Fitting a minibinder to an acyl carrier protein

The site on this acyl carrier protein from Actinomadura posed a problem of mixed chemistry. Exposed leucines and valines lay along its helices, with acidic side chains, a histidine and lysines close by. A binder covering such a surface has to shield the greasy groups from water without stranding the charged ones.

The target sequence was: MDRAKELDLATQIKDVMISVLELNIGREQLDEKVSLYSPIVGLDSLSLLHILVAIEKRFDIEIDDEDVMSAELRNVGSLVHMISGVIDAKGH

The starting design, a 93-residue helical minibinder, was: SMGGMQKTTERNLDIFEQALKAFIATLAQPDPDPKDVAAARARVVQTFFDFMRALHAFKRAYPGEKKWVRKMDDEFDDLLTKFSKKKKAVLAA

Structure prediction before any mutation:
Amino acid sequence: MDRAKELDLATQIKDVMISVLELNIGREQLDEKVSLYSPIVGLDSLSLLHILVAIEKRFDIEIDDEDVMSAELRNVGSLVHMISGVIDAKGH
Amino acid sequence: SMGGMQKTTERNLDIFEQALKAFIATLAQPDPDPKDVAAARARVVQTFFDFMRALHAFKRAYPGEKKWVRKMDDEFDDLLTKFSKKKKAVLAA
Repeated sequence: MDRAKELDLATQIKDVMISVLELNIGREQLDEKVSLYSPIVGLDSLSLLHILVAIEKRFDIEIDDEDVMSAELRNVGSLVHMISGVIDAKGH
Repeated sequence: SMGGMQKTTERNLDIFEQALKAFIATLAQPDPDPKDVAAARARVVQTFFDFMRALHAFKRAYPGEKKWVRKMDDEFDDLLTKFSKKKKAVLAA
């Protein structure tokens, strides 16, 4: 996936996060190094599952437990990277 | 068969709901043991992916059965919404 498409992907994923988690922040506050588990995001086990399903629906992809486990999700950047990999596996 | 795959998916959703109930019950205990919390959380994640695998397999085998798939999606969303509210209430107490 080229850089321009990855930046657009990151923007869309941040919008999904803000919507699903009902965050009172802008996309620019979700820098790639922001921890998913920080108070700003507050991702937990249930909200993670919500995000994964919302992403599957948004991008018409299937995410399995191997994708999530191998990604070692920590921050916004690692989430975007995992989704980029799943989209690339589906094809162009 | 189609009916068999639907029953498997519905059973896995029921198992996921029971895992959610057990997770909330564990969190609601006074001074919950971290090992019990971690095990219950792992069970929720495991049963979630068991359900999703069954749903994905059904969608690949019967791509025309969109109404039933939407029903499963809606039931899953309702469960997550319900139990996210319960989790917030337990942790706020």

All structures and effects on binding described here were computed, so they are informed guesses and not measurements.

At the start, the binder's Phe16, Leu20 and Phe23 in helix 1, Phe48 in helix 2, and Phe76 and Leu80 in helix 3 covered a hydrophobic strip formed by target Leu46, Leu49 and Val53. Binder Phe49, Arg53, His56 and Arg60 faced the acidic region beside it. Each candidate was made from the best design so far, called the working design, and compared with it.

With the starting design as the baseline, L80Y/F83R lowered predicted affinity. Binder Leu80 had rested against target Leu49 and His50. The larger tyrosine kept His50, traded Leu49 for Leu46 and hydrogen bonded to the backbone of target Ser47. Nearby, binder Phe83 had grazed Leu46, while arginine found no lasting partner. Binder Asp74 gained a salt bridge to target Lys57, but binder Phe16 came off Leu49. Poorer coverage of that leucine may have outweighed the polar gains.

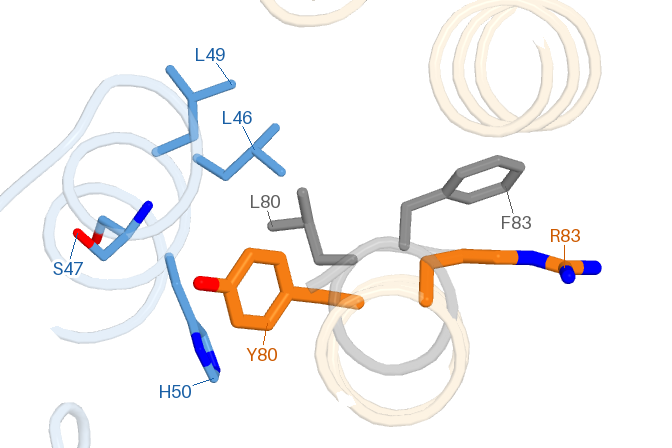
L80Y/F83R near target Leu46, Ser47, Leu49 and His50, with old side chains in gray, new ones in orange and target residues in blue. These views use one predicted model apiece and draw its polar contacts as dashes; the text goes by what most predictions agree on, which may be fewer bonds.

The F23W/V44I change seemed to do little to predicted binding and was not kept. Tryptophan at binder position 23 lay against target Leu46, as phenylalanine had. In helix 2, Val44 had brushed target Leu46 and Leu49, and isoleucine brushed only Leu49. Binder Leu20 and Lys87 lost touch with Leu46, while binder Asp73 paired with target Lys57. The added bulk apparently just redistributed the contacts.

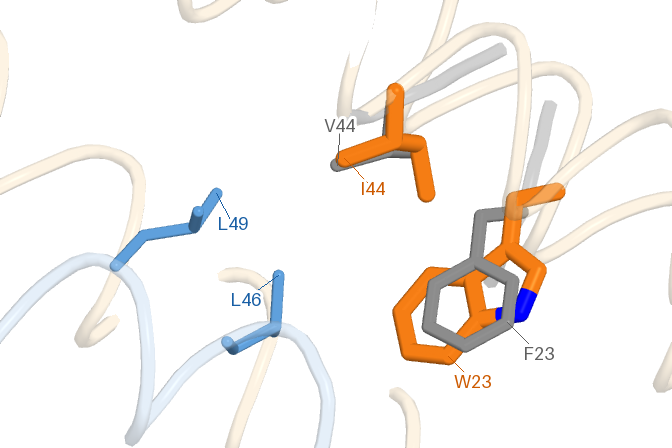
F23W/V44I beside target Leu46 and Leu49.

For L20F/L80K, computed binding was on par with that of the working design, which stayed in place. The binder, however, sat differently on the target. Its position 20 moved from target Leu46 to Met69, and position 80 left Leu49 and His50 to skim Met69 and Ser70. The tie therefore said little about how either side chain would suit the original arrangement.

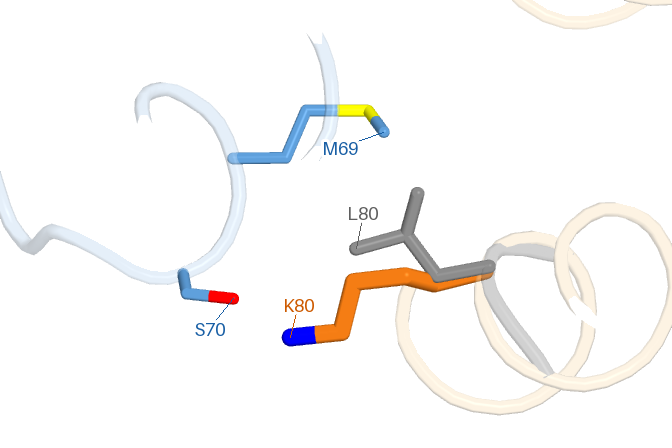
L80K near target Met69 and Ser70, with the old binder laid onto the new pose.

Set against the working design, F49R/K87R was predicted to be far inferior. Binder Phe49 had lain across target Asp64, Asp65 and Val68, whereas arginine kept only Asp65, forming a salt bridge. At position 87 in helix 3, arginine preserved lysine's bridge to target Asp44 but lost its contact with Leu46. New bridges from binder Lys66 and Asp74 to target Asp60 and Lys57 did not rescue the candidate. Charge pairing seemed a poor substitute for the lost packing, though neither change was tested alone.

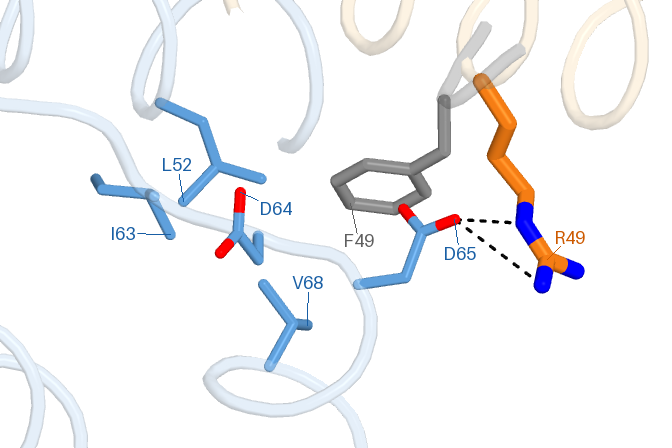
F49R with target Leu52, Ile63, Asp64, Asp65 and Val68.

Consider L20Y/D77S, which worsened modelled binding. Tyrosine at binder position 20 still met target Leu46. In helix 3, Asp77 had lightly touched target His50 and Val53, and serine reached only Val53. Around them, binder Phe16 and Leu80 left target Leu49 as Phe49 moved onto it, binder Arg41 shifted from target Ser45 to Leu46, and binder Val44 settled against Leu46 too. This reshuffling offered no single clear cause.

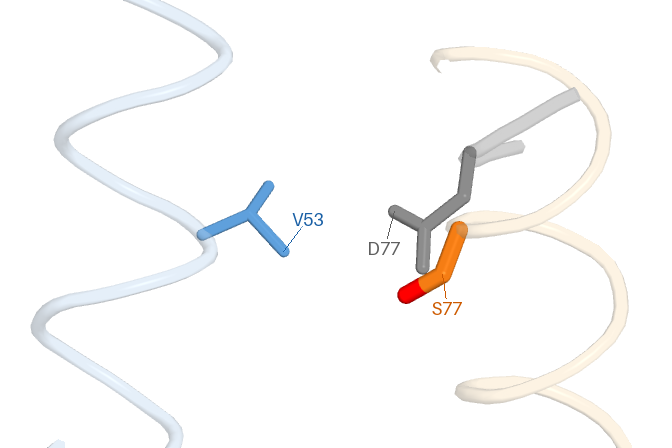
D77S beside target Val53.

Relative to the working design, F16Q sharply lowered predicted affinity. The phenylalanine in helix 1 had leaned on target Leu49, while glutamine made no stable contact, and a new one between binder Phe48 and target Leu52 did not compensate. A polar amide is a poor partner for leucine, and removing the ring may also have disturbed packing among the binder's own helices.

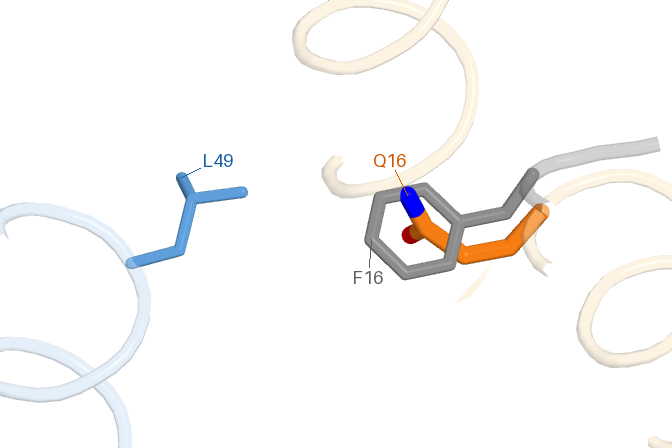
F16Q beside target Leu49.

The Q46E change appeared to do nothing to computed binding and was left behind. Neither glutamine nor glutamate at this position in binder helix 2 engaged the target consistently, so the added negative charge presumably had little to attract or repel.

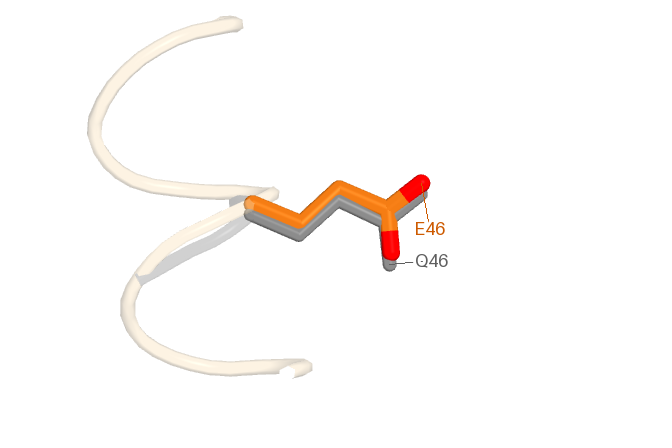
Q46E on the binder, with no target residue close enough to be drawn.

For F49R/L80S, predicted binding was far weaker than that of the working design. The changes removed the binder ring that had covered target Asp64, Asp65 and Val68, along with the leucine that had met target Leu49 and His50. The candidate could not be placed reliably on the target, so its new contacts were unknown. Both candidates carrying F49R fared very badly, which cast suspicion on that change without isolating it.

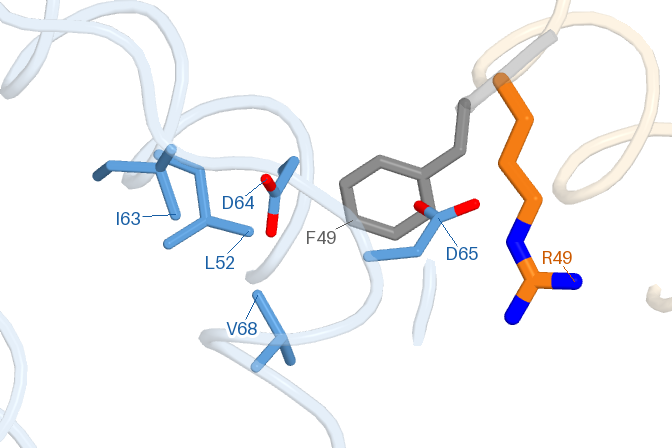
F49R shown with target Leu52, Ile63, Asp64, Asp65 and Val68.

Compared with the working design, F23Y/R41D came out superior in predicted binding. In helix 2, Arg41 had simply rested against target Ser45, while aspartate hydrogen bonded to it. Binder Tyr23 did not maintain phenylalanine's contact with target Leu46, and binder Leu20 lost that contact as well. A carboxylate is a good acceptor for serine, making the new bond a plausible source of the gain, although the two changes were not separated. This candidate became the working design.

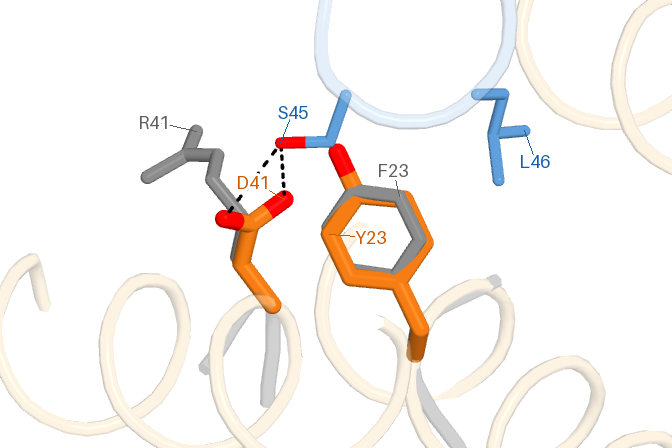
F23Y/R41D near target Ser45 and Leu46.

Take R53M/H56Y, which greatly worsened modelled binding. Both positions lay in binder helix 2. Arg53 had formed a salt bridge with target Asp65, while neutral methionine only leaned on Asp64. Tyrosine retained histidine's hydrogen bond to target Glu56 and contact with Glu62, and it added both packing and a backbone hydrogen bond at Ile63. Elsewhere, binder Met52 and Asp73 came away from target Val53 and Lys57. Losing a positive charge against such an acidic stretch was a likely cost, but the bulkier ring could have contributed.

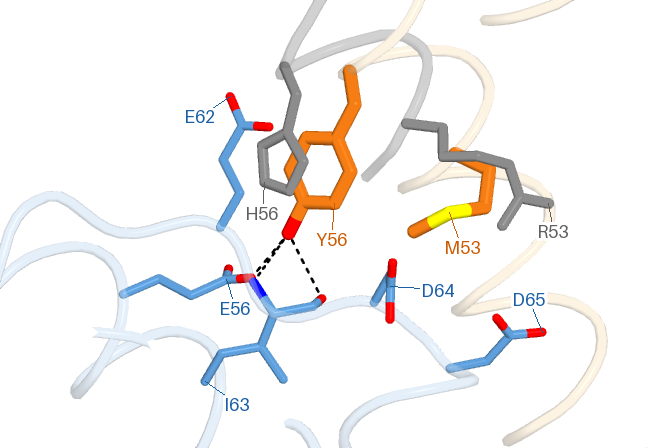
R53M/H56Y with target Glu56, Glu62, Ile63, Asp64 and Asp65.

The D73L/T81S candidate was predicted to be a better binder than the working design, and replaced it. In helix 3, Leu73 lay against target Lys57 as aspartate had, and Ser81 grazed target His50 much like threonine. Binder Phe48 gained target Leu52, binder His56 gained Ile63, and binder Met52 moved from Val53 to Glu56, while binder Phe16 lost Leu49. Lysine has a long hydrocarbon stem beneath its charge, and leucine may have suited that stem, though the credit belonged to the pair.

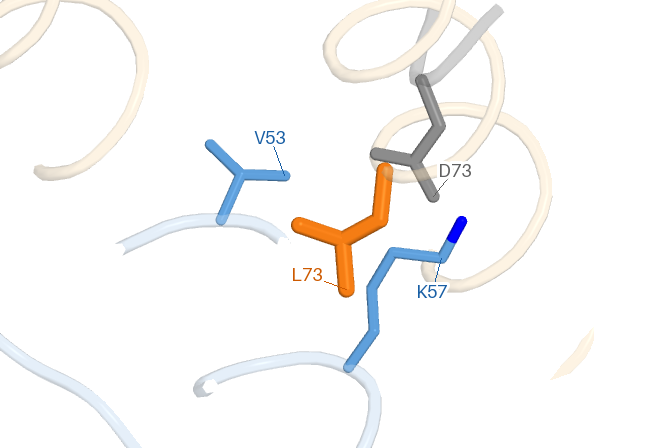
D73L beside target Val53 and Lys57.

From this new baseline, L73A/D74S lowered expected affinity. Binder Leu73 had packed against target Lys57 while Asp74 paired with its charge, and neither shorter replacement held on to the target. Helix 2 also suffered, losing the contacts of Met52 and His56 with target Glu56 and Ile63, and the bridge from Lys59 to target Asp60. The grip around Lys57 may have helped seat this whole end of the interface.

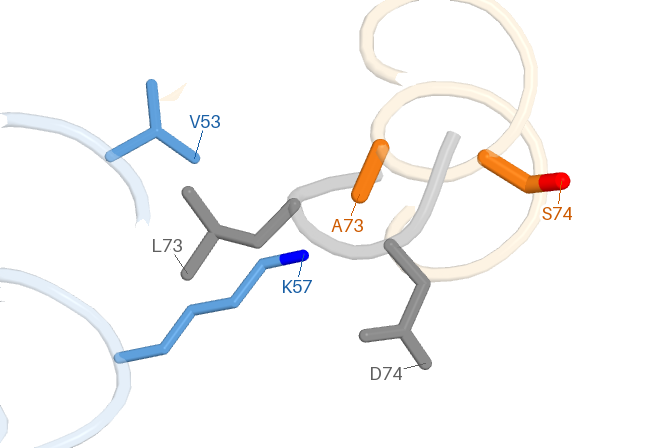
L73A/D74S beside target Val53 and Lys57.

The D41Q change seemed to make little difference to predicted binding, so aspartate stayed. Glutamine preserved the hydrogen bond to target Ser45 and added some packing against it. This suggested that binder position 41 could do its job with a neutral hydrogen-bonding group as well as a charged one.

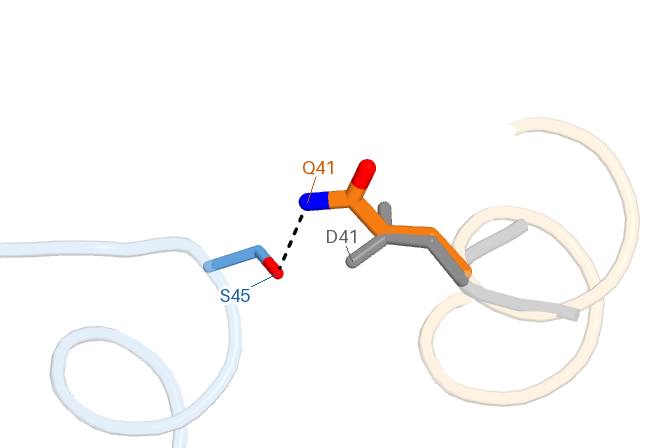
D41Q beside target Ser45.

For F76T, computed binding was stronger than that of the working design, and the change was carried forward. Phe76 in helix 3 had pressed on target Val53, which threonine scarcely reached. Yet binder Tyr23 now met target Leu46, and binder Phe49 gained Leu49 and Leu52. In exchange, binder Phe48 and Leu80 lost target Leu52 and Val53, and binder Arg60 lost its bridge to Glu62. The local contact did not explain the gain, but removing a bulky ring may have let the helices settle more favorably.

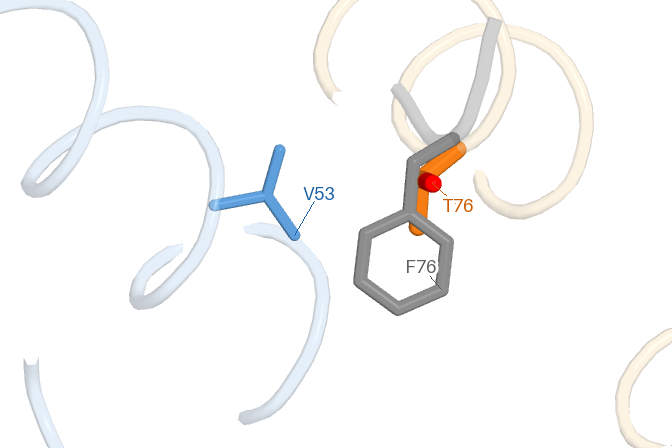
F76T beside target Val53.

Set beside the working design, D77S was indistinguishable in predicted binding and was not adopted. Binder Asp77 had by now acquired a hydrogen bond to target His50 and a salt bridge to Lys57. Serine hydrogen bonded to Lys57 instead, while binder Leu73 and Leu80 picked up target Val53 and Leu46, perhaps making up the difference. This hinted that L20Y had been the trouble in L20Y/D77S, although the surrounding design had since changed.

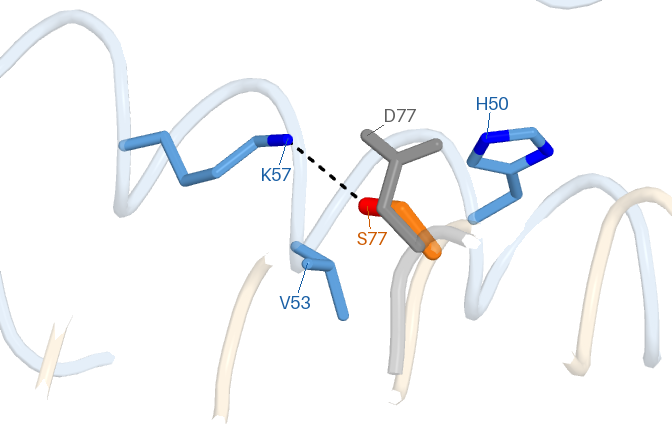
D77S with target His50, Val53 and Lys57.

Consider V45H, which left modelled binding about where it was. Valine in binder helix 2 had only skimmed target Ser45 and Leu49, whereas histidine reached Asp65, touching it and forming a hydrogen bond. That bond may only have repaid the cost of taking polar groups out of water. Valine was retained.

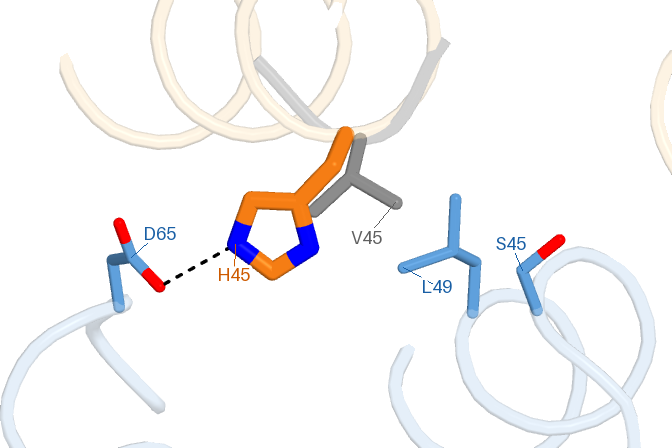
V45H with target Ser45, Leu49 and Asp65.

The M2P/T9V candidate was predicted to be about as good a binder as the working design, and did not displace it. Both positions lay early in helix 1 and had no persistent target contact before or after. Binder His56 lost its packing against target Glu56, with no evident consequence.

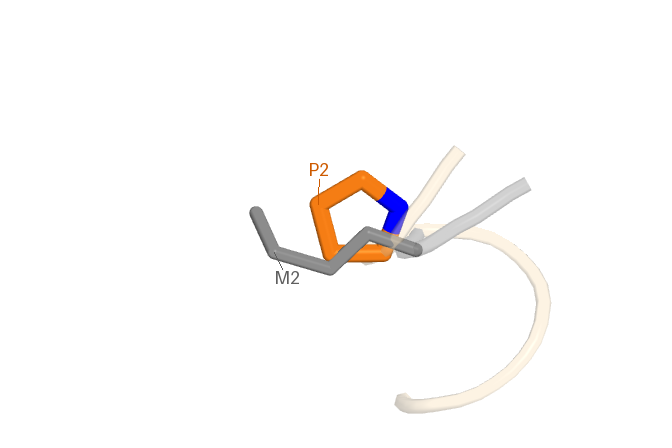
M2P on the binder, with no target residue near enough to be drawn.

The best design overall carried F23Y/R41D/D73L/F76T/T81S. It was predicted to bind far better than the start, and its interface was modelled with confidence.

Its sequence was: SMGGMQKTTERNLDIFEQALKAYIATLAQPDPDPKDVAAADARVVQTFFDFMRALHAFKRAYPGEKKWVRKMLDETDDLLSKFSKKKKAVLAA

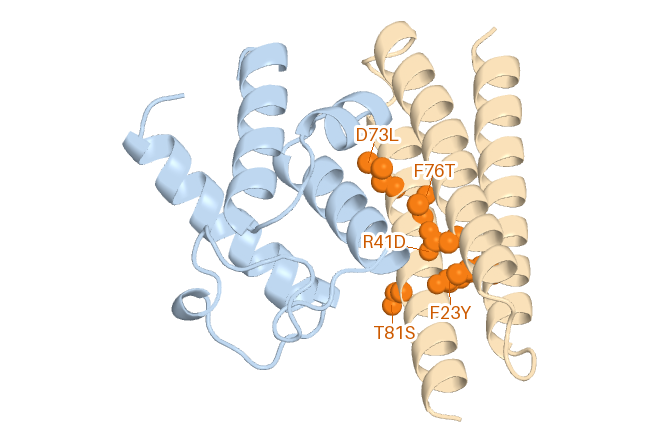
The whole final complex, with the target in pale blue, the binder in pale orange and the side chains that differ from the start as orange spheres.

The predictions favored a hydrophobic center, with binder Tyr23, Phe48, Phe49 and Leu80 covering target Leu46, Leu49, Leu52 and Val53. They also favored phenylalanine over glutamine at binder position 16, even though its direct contact was absent from the best design. Bigger was not always better: threonine beat phenylalanine at position 76.

Around that center, they favored side chains matched to each polar neighbor. Aspartate or glutamine at binder position 41 hydrogen bonded to target Ser45, and binder Leu73 and Asp74 offered target Lys57 both packing and an opposite charge, with aspartate or serine acceptable at position 77. Binder Arg53, Lys59 and Lys87 paired with target Asp65, Asp60 and Glu62, and Asp44, respectively, while binder His56 hydrogen bonded to Glu56.

The changes to avoid, on these predictions, were shortening binder positions 73 and 74 together, replacing Arg53 and His56 with methionine and tyrosine, and the tyrosine-bearing pairs L80Y/F83R and L20Y/D77S. Acidic as the target was, every candidate that gave up the ring of Phe16 or Phe49 for a polar or positive side chain was predicted to bind far worse.